Target, a DUF2087 domain-containing protein from Micromonosporaceae: MDLDQRRERILSAFLRDGRLTSIPARAAKRQVVLEHIVTVFEPGVKFPEKEVDAALRAFYEPDWVSLRRHLIDTGLMAREDGLYWRTGGYVEI

Starting design, a 75-residue minibinder: SPEEDAEIFFHFYRMLLQLMRRYRELSAEEGADPGEKARVAEAVEAFADLLRNMEKEPGDPEMREAVEEVERGLQ

Predicted structure:
């Protein structure tokens, strides 16, 4: 199974109608989901926590705070003084 | 507050419009990297889902119009 097919299989297992059904317990699957979600945050832009939370809640209302923590812990985003920005994921545009 | 929610929504909406422009540019470019185009398409889909999920029942008319405009541009 090539990497694109694996990514699509993981995303289809954890996303329904654009909402996350659960946070994957295994880090490799979770990374795929996090990399998908993080694409909504434009590189080079700093987001207030309120905006990050609104976006993450739209993906996973049951525990969007855990999504936020994972984005920081995996290095996909960084934070300082209440502002968040991209530090990982695909950023070419 | 409803005003803050609208500001957040339209911030993401404007970012999506820029990304859709990029997708159209890649689609028109001869020799464009198919991988880059696929990744941009995935990001456009994530944004469209995000905006639709931010729109609540009963959706704000301005937000609803914005979502409808995005959907027309994805065809």
């Amino acid at each position: 199974m090539d990497l694109d097919q694996r990514r699509e299989r993981i995303l289809s297992a954890f996303l329904r109608d654009g909402r996350l059904t659960s946070i994957p317990a295994r880090a490799a699957k979770r990374q795929v989901v996090l990399e998908h979600i993080v694409t909504v945050f434009e590189p080079g832009v700093k987001f207030p926590e309120k905006e990050v939370d609104a976006a993450l809640r739209a993906f996973y209302e049951p525990d969007w705070v855990s999504l936020r923590r994972h984005l920081i812990d995996t290095g996909l985003m960084a934070r300082e003084d209440g502002l968040y920005w991209r530090t990982g994921g695909y950023v070419e545009i | 507050s409803p005003e803050e929610d609208a500001e957040i929504f339209f911030h993401f909406y404007r970012m999506l419009l820029q990304l859709m422009r990029r997708y159209r540019e890649l689609s028109a470019e001869e020799g464009a990297d198919p991988g880059e185009k696929a990744r941009v398409a995935e990001a456009v889909e994530a944004f469209a889902d995000l905006l639709r999920n931010m729109e609540k029942e009963p959706g704000d008319p301005e937000m609803r119009e914005a979502v409808e405009e995005v959907e027309r541009g994805l065809q």

The site centres on a nonpolar patch formed by target V40, F41, F47, A54, A55, A58 and F59. Around it lie polar and charged target residues, including R7, H36, K50 and E51 in helices and R19 and E42 in loops. The binder approaches with two helices, presenting E4, I8, H11, F12 and M15 from helix 1 and E42, A46, F47, D49, L50, N53 and M54 from helix 2. All structures and effects on binding described here are computed, not measured. Each round edits the best design so far, called the reference, and is compared with it.

In round 1, E42L is expected to improve binding over the starting design. Binder E42, on helix 2, forms a salt bridge with target R7 and both hydrogen-bonds to and rests against target H36. Leucine trades these interactions for packing against R7, while binder N53 gains a backbone hydrogen bond to target R19. The aliphatic part of an arginine is a reasonable partner for leucine, but the contacts do not make clear why the trade is favorable here. E42L is carried forward.

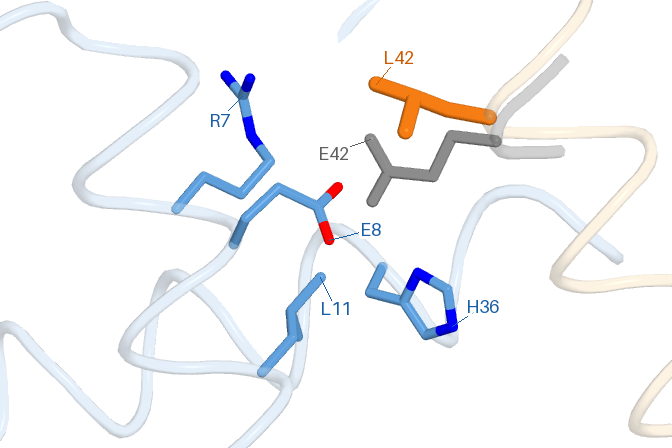
E42L beside target R7, E8, L11 and H36, with the old side chain in gray, the new one in orange and target residues in blue. Each close-up shows one of several predicted models, with close polar atoms joined by dashes; only those that persist from model to model count as bonds in the text.

With H11I in place in round 2, the binder is predicted to hold the target far more loosely. In the reference, H11 on helix 1 lies against target F47 and hydrogen-bonds to target E51. The variant cannot be placed reliably on the target, so its contacts are unknown. Isoleucine has neither a flat ring nor a hydrogen-bonding side chain, and the position may need one or both. H11 is retained.

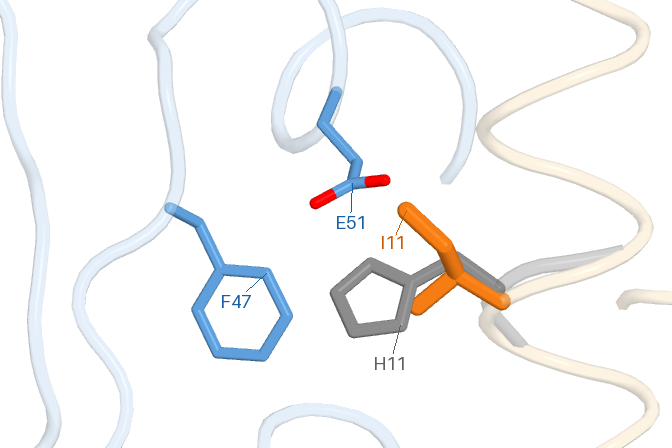
H11I laid onto the reference pose, with target F47 and E51.

The result for E4K in round 3 is much poorer predicted binding. Binder E4, near the start of helix 1, makes a salt bridge with target K50, whereas the lysine variant yields no dependable model of the complex. Reversing the charge probably turns an attraction into a repulsion at this end of the helix. The edit is dropped.

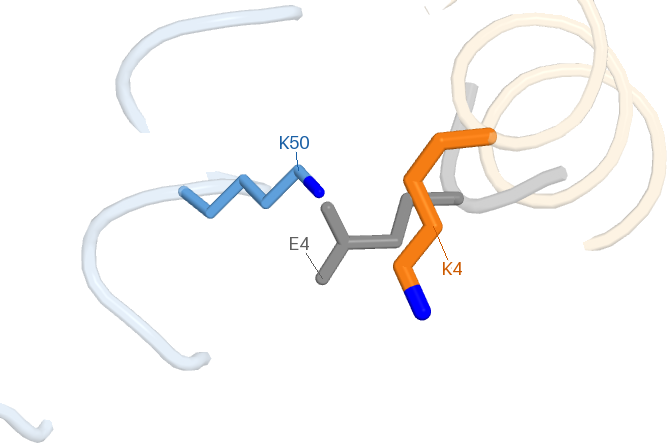
E4K shown with target K50.

Round 4 assesses E4H+F47I+L50Y, and the variant is computed to bind far less strongly than the reference. Before the edits, binder E4 pairs with target K50, binder F47 leans on target V40, and binder L50 sits among target V40, A55 and F59. Afterwards, no bound arrangement is predicted with confidence. A mostly neutral histidine would be a poor partner for lysine, and tyrosine may be too large for the space that leucine fills, but the effects cannot be separated. None of the edits is kept.

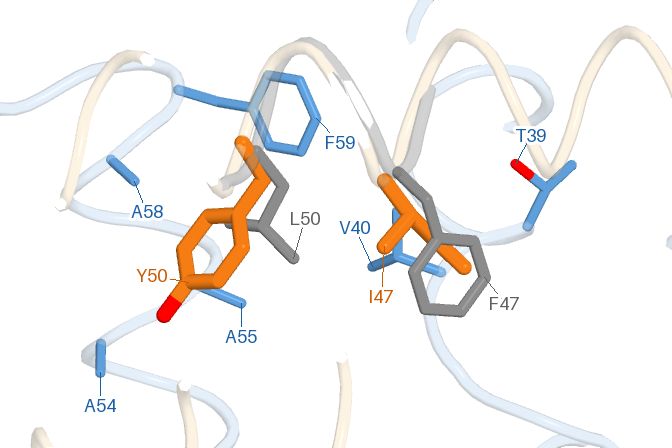
L50Y and F47I laid onto the reference pose, with target T39, V40, A54, A55, A58 and F59.

Carrying A46S in round 5, the binder is predicted to be little different from the reference. A46 on helix 2 packs against target H36, and serine hydrogen-bonds to that residue instead. The binder also shifts: H11 exchanges its hydrogen bond to target E51 for one to the backbone of target V40, and F12 loses target F41 but reaches F59. Binder I8 leaves target E51, while M15 meets target E42. These gains and losses appear to cancel, and the reference keeps alanine.

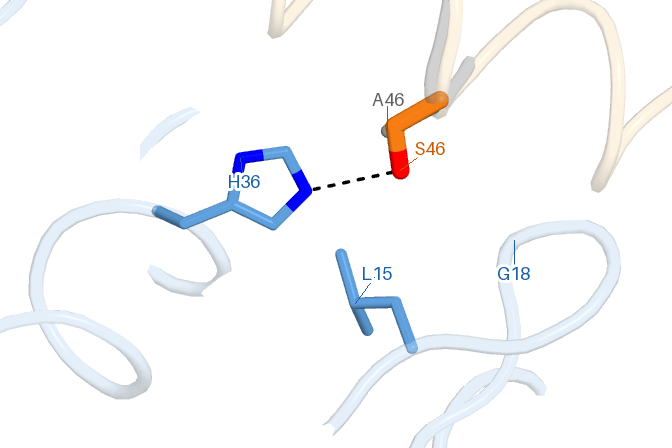
A46S with target L15, G18 and H36, the earlier binder laid onto the new pose.

Round 6 tests F47S, which far outperforms the reference in predicted binding. Binder F47 on helix 2 packs against target V40, whereas serine only grazes target T39 and V40. The backbone hydrogen bond from binder N53 to target R19 also disappears, so the contacts do not account for the gain. One possibility is that the bulky ring hinders the seating of the helix and a small, neutral residue relieves this. The reference now carries E42L+F47S.

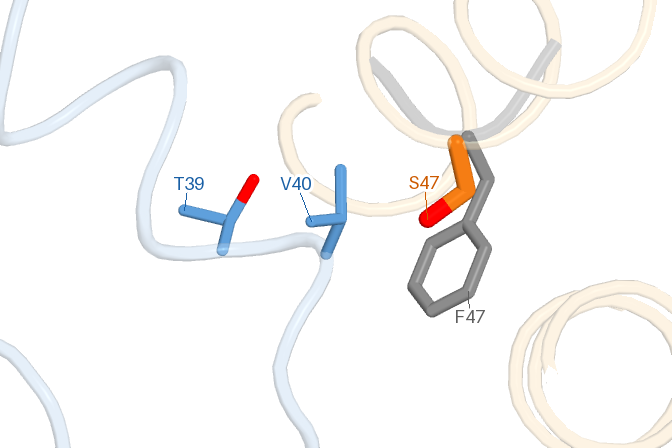
Binder edit F47S beside target T39 and V40.

In round 7, K56A is expected to weaken binding. K56 on helix 2 has only marginal contact with target R19, and alanine makes no consistent contact with the target. Removing a positive charge near an arginine might seem helpful, and the interface offers no clear explanation for the loss. Lysine stays.

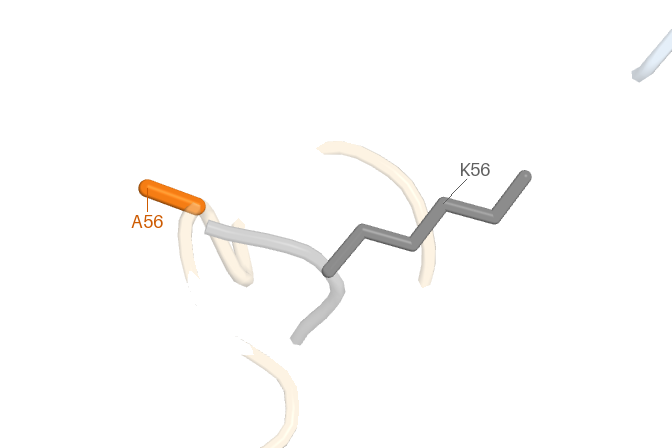
K56A with the earlier binder laid onto the new pose and no target residue near enough to draw.

Once Q18R is introduced in round 8, the modelled binder holds the target about as before. Q18 on helix 1 scarcely reaches target E42, while the longer, positive arginine forms a salt bridge with it. An ion pair at the rim of an interface competes with water and restricts a flexible side chain, which may explain the lack of a net gain. The reference is unchanged.

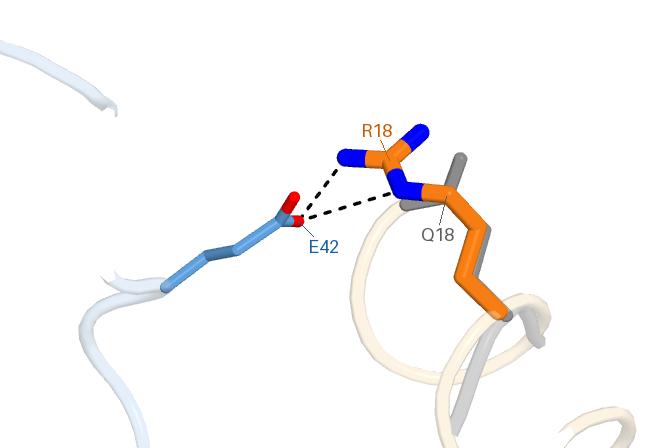
Q18R shown with target E42.

For M15L in round 9, predicted binding is essentially unaffected. Methionine and leucine at this helix 1 position both rest on target E42 and F47, although binder F12 loses its contact with target E51 in the variant. The two side chains are nonpolar and similar in size, and either seems able to cover this surface. M15 remains.

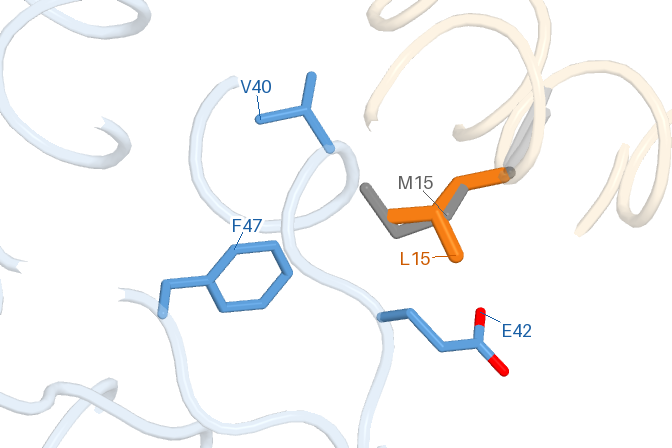
M15L beside target V40, E42 and F47.

Round 10 examines H11N+F12Y+L50D, a variant predicted to bind much less strongly than the reference. All three original residues are central: H11 engages target F47 and E51, F12 nestles among target V40, F41, F47, E51 and A55, and L50 covers target V40, A55 and F59. The variant has no trustworthy placement. Aspartate would bring a charge onto a nonpolar patch, tyrosine would add a hydroxyl in close quarters, and asparagine would remove a ring. Any of these could contribute, and the set is discarded.

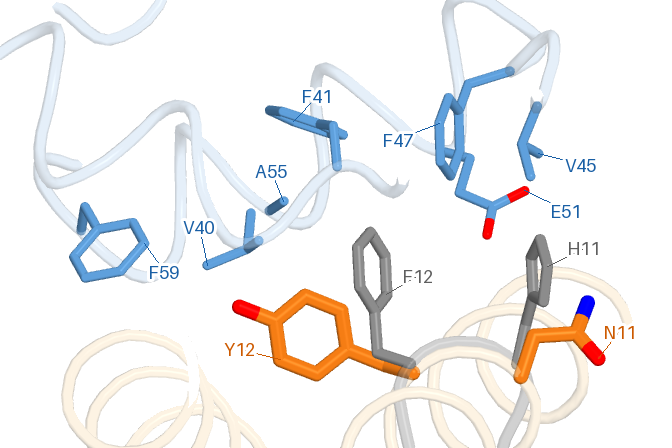
F12Y and H11N laid onto the reference pose, with target V40, F41, V45, F47, E51, A55 and F59.

With L42I+S47D+L50I in round 11, the design is expected to be a far weaker binder than the reference. The contacts along helix 2 hardly change: I42 still meets target R7, D47 brushes target V40, and I50 keeps target V40, A55 and F59. Binder N53 even gains a hydrogen bond to target R19, so the cause is not evident from the contacts. Isoleucine branches close to the backbone and suits a helix less well than leucine, and aspartate may be costly beside a valine, but no edit is isolated. The reference stands.

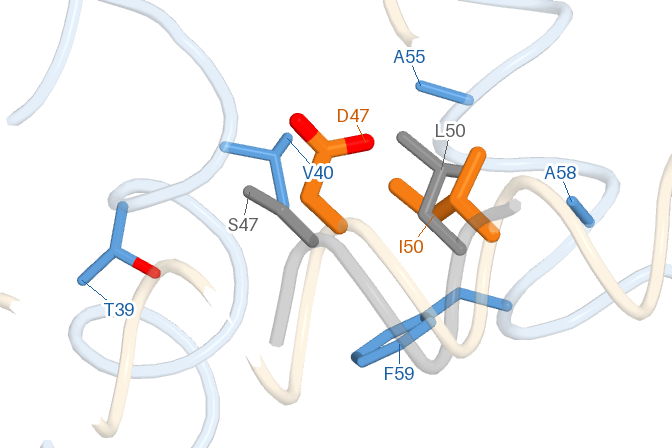
L50I and S47D with target T39, V40, A55, A58 and F59.

Round 12 tests E4D+A43Y+N53L, which falls far below the reference in computed binding. D4 preserves the salt bridge with target K50. On helix 2, A43 only skims target T39, whereas tyrosine packs against target T39 and P43 and hydrogen-bonds to target R86. L53 lies against target R19, A58 and F59 but lacks the hydrogen bonds that asparagine makes to the backbone of target G18 and A58. Binder F12 and M54 also lose contact with target E51 and A54, respectively. Losing the N53 hydrogen bonds is a plausible cause, though the other edits may share responsibility. All three are dropped.

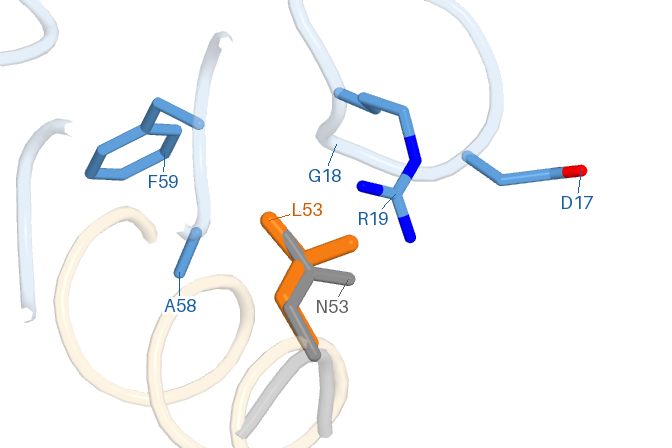
N53L among target D17, G18, R19, A58 and F59.

In round 13, I8L+F12Y+D49A is expected to weaken binding greatly. In the reference, I8 on helix 1 contacts target K50, E51 and A54, F12 occupies the nonpolar patch, and D49 on helix 2 lies against target G18. No reliable complex emerges for the variant. F12Y also appears in round 10, which suggests that the patch tolerates a hydroxyl poorly, but other edits accompany it both times. The set is not adopted.

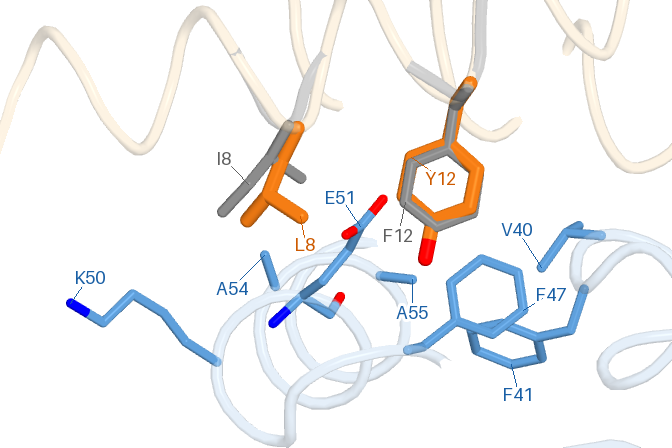
F12Y and I8L laid onto the reference pose, with target V40, F41, F47, K50, E51, A54 and A55.

With D49S in round 14, the binder is predicted to bind much as before. Aspartate rests against target G18, while the smaller serine hardly reaches it, and binder N53 regains its backbone hydrogen bond to target R19. The negative charge at position 49 therefore seems dispensable. With no clear gain, D49 stays.

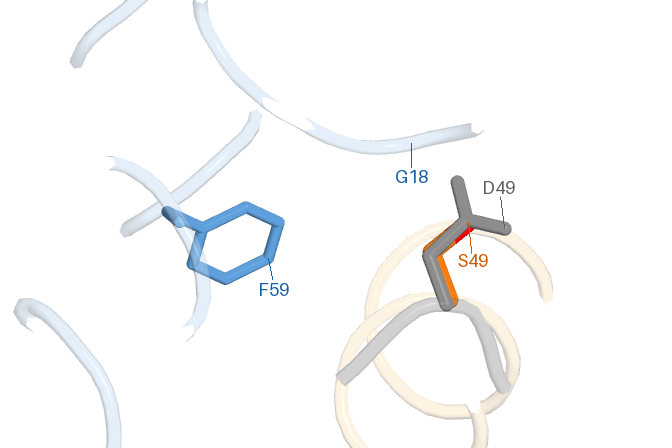
D49S beside target G18 and F59.

The outcome for A46V in round 15 is about the same modelled binding. Valine keeps the contact that alanine makes with target H36 and extends to target V40 and F59. Binder L42 picks up target T39 and N53 gains a backbone hydrogen bond to target R19, while F12 loses target E51. Together with A46S, this suggests that the position accepts several small side chains without rewarding extra contact. The edit is not carried forward.

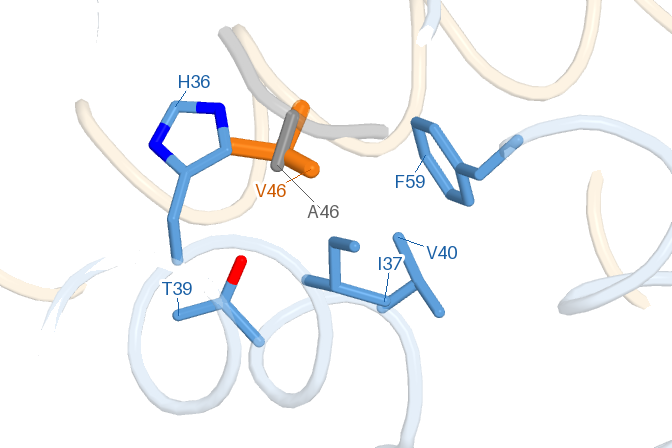
A46V among target H36, I37, T39, V40 and F59.

Round 16 assesses Q18R+L42E+P58S, and the variant is predicted to bind more strongly than the reference. R18 replaces a marginal contact with a salt bridge to target E42. Binder position 42 returns from leucine, which packs against target R7, to glutamate, restoring the salt bridge with R7 and the hydrogen bond and packing with target H36. Neither proline nor serine at binder position 58 contacts the target consistently, so any effect there is probably on helix 2 itself. Q18R alone is neutral, and leucine is preferred at 42 while the binder still has F47, so the gain may depend on context and cannot be assigned to one edit. All three are kept.

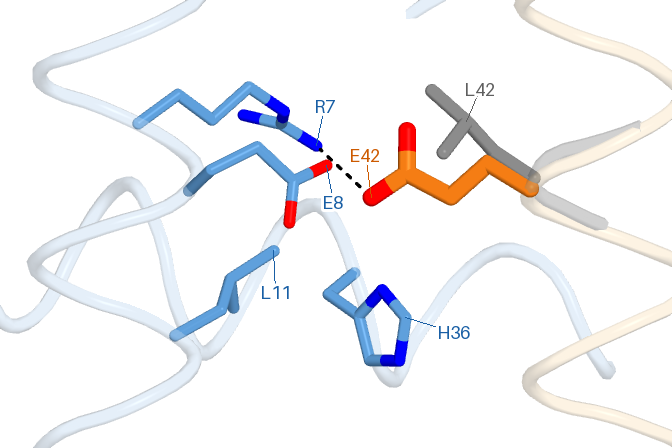
L42E beside target R7, E8, L11 and H36.

The best design overall is the round 16 variant, which differs from the start by Q18R+F47S+P58S. Its predicted binding is far better than that of the start, and its interface is modelled with confidence. In this model, binder R39 also packs against and hydrogen-bonds to target Y90, and binder E57 forms a salt bridge with target R19.

Final design: SPEEDAEIFFHFYRMLLRLMRRYRELSAEEGADPGEKARVAEAVEASADLLRNMEKESGDPEMREAVEEVERGLQ

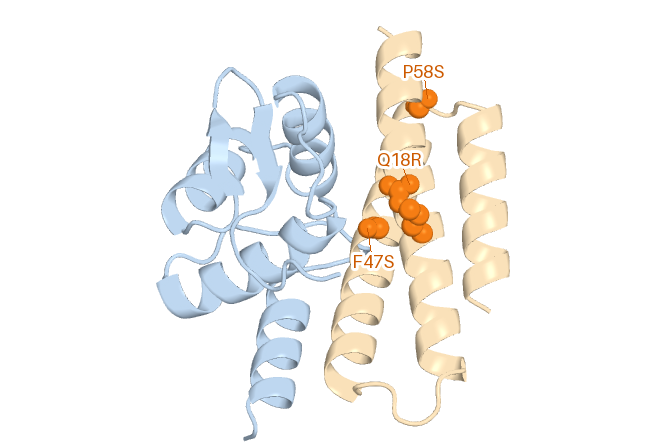
The whole final complex, with the target in pale blue, the binder in pale orange and side chains that differ from the start as orange spheres.

The predictions favor a binder that covers the nonpolar patch around target V40 and A55 with F12 and L50 and surrounds it with matched polar groups. Single edits give the firmest support to an acidic residue at binder position 4 opposite target K50, histidine at 11 against target F47 and E51, and a small, neutral serine in place of phenylalanine at 47. Lysine is also preferred to alanine at 56, for unclear reasons. The evidence for F12, L50 and the backbone-binding N53 comes from their contacts and from combined edits. Binder position 42 can meet target R7 with leucine or glutamate, the latter in the best design, while positions 15, 18, 46 and 49 tolerate the substitutions tried. The predictions disfavor a positive charge at 4 and isoleucine at 11 and, less certainly, tyrosine at 12, aspartate at 47, a charged, aromatic or β-branched residue at 50, and a nonpolar one at 53.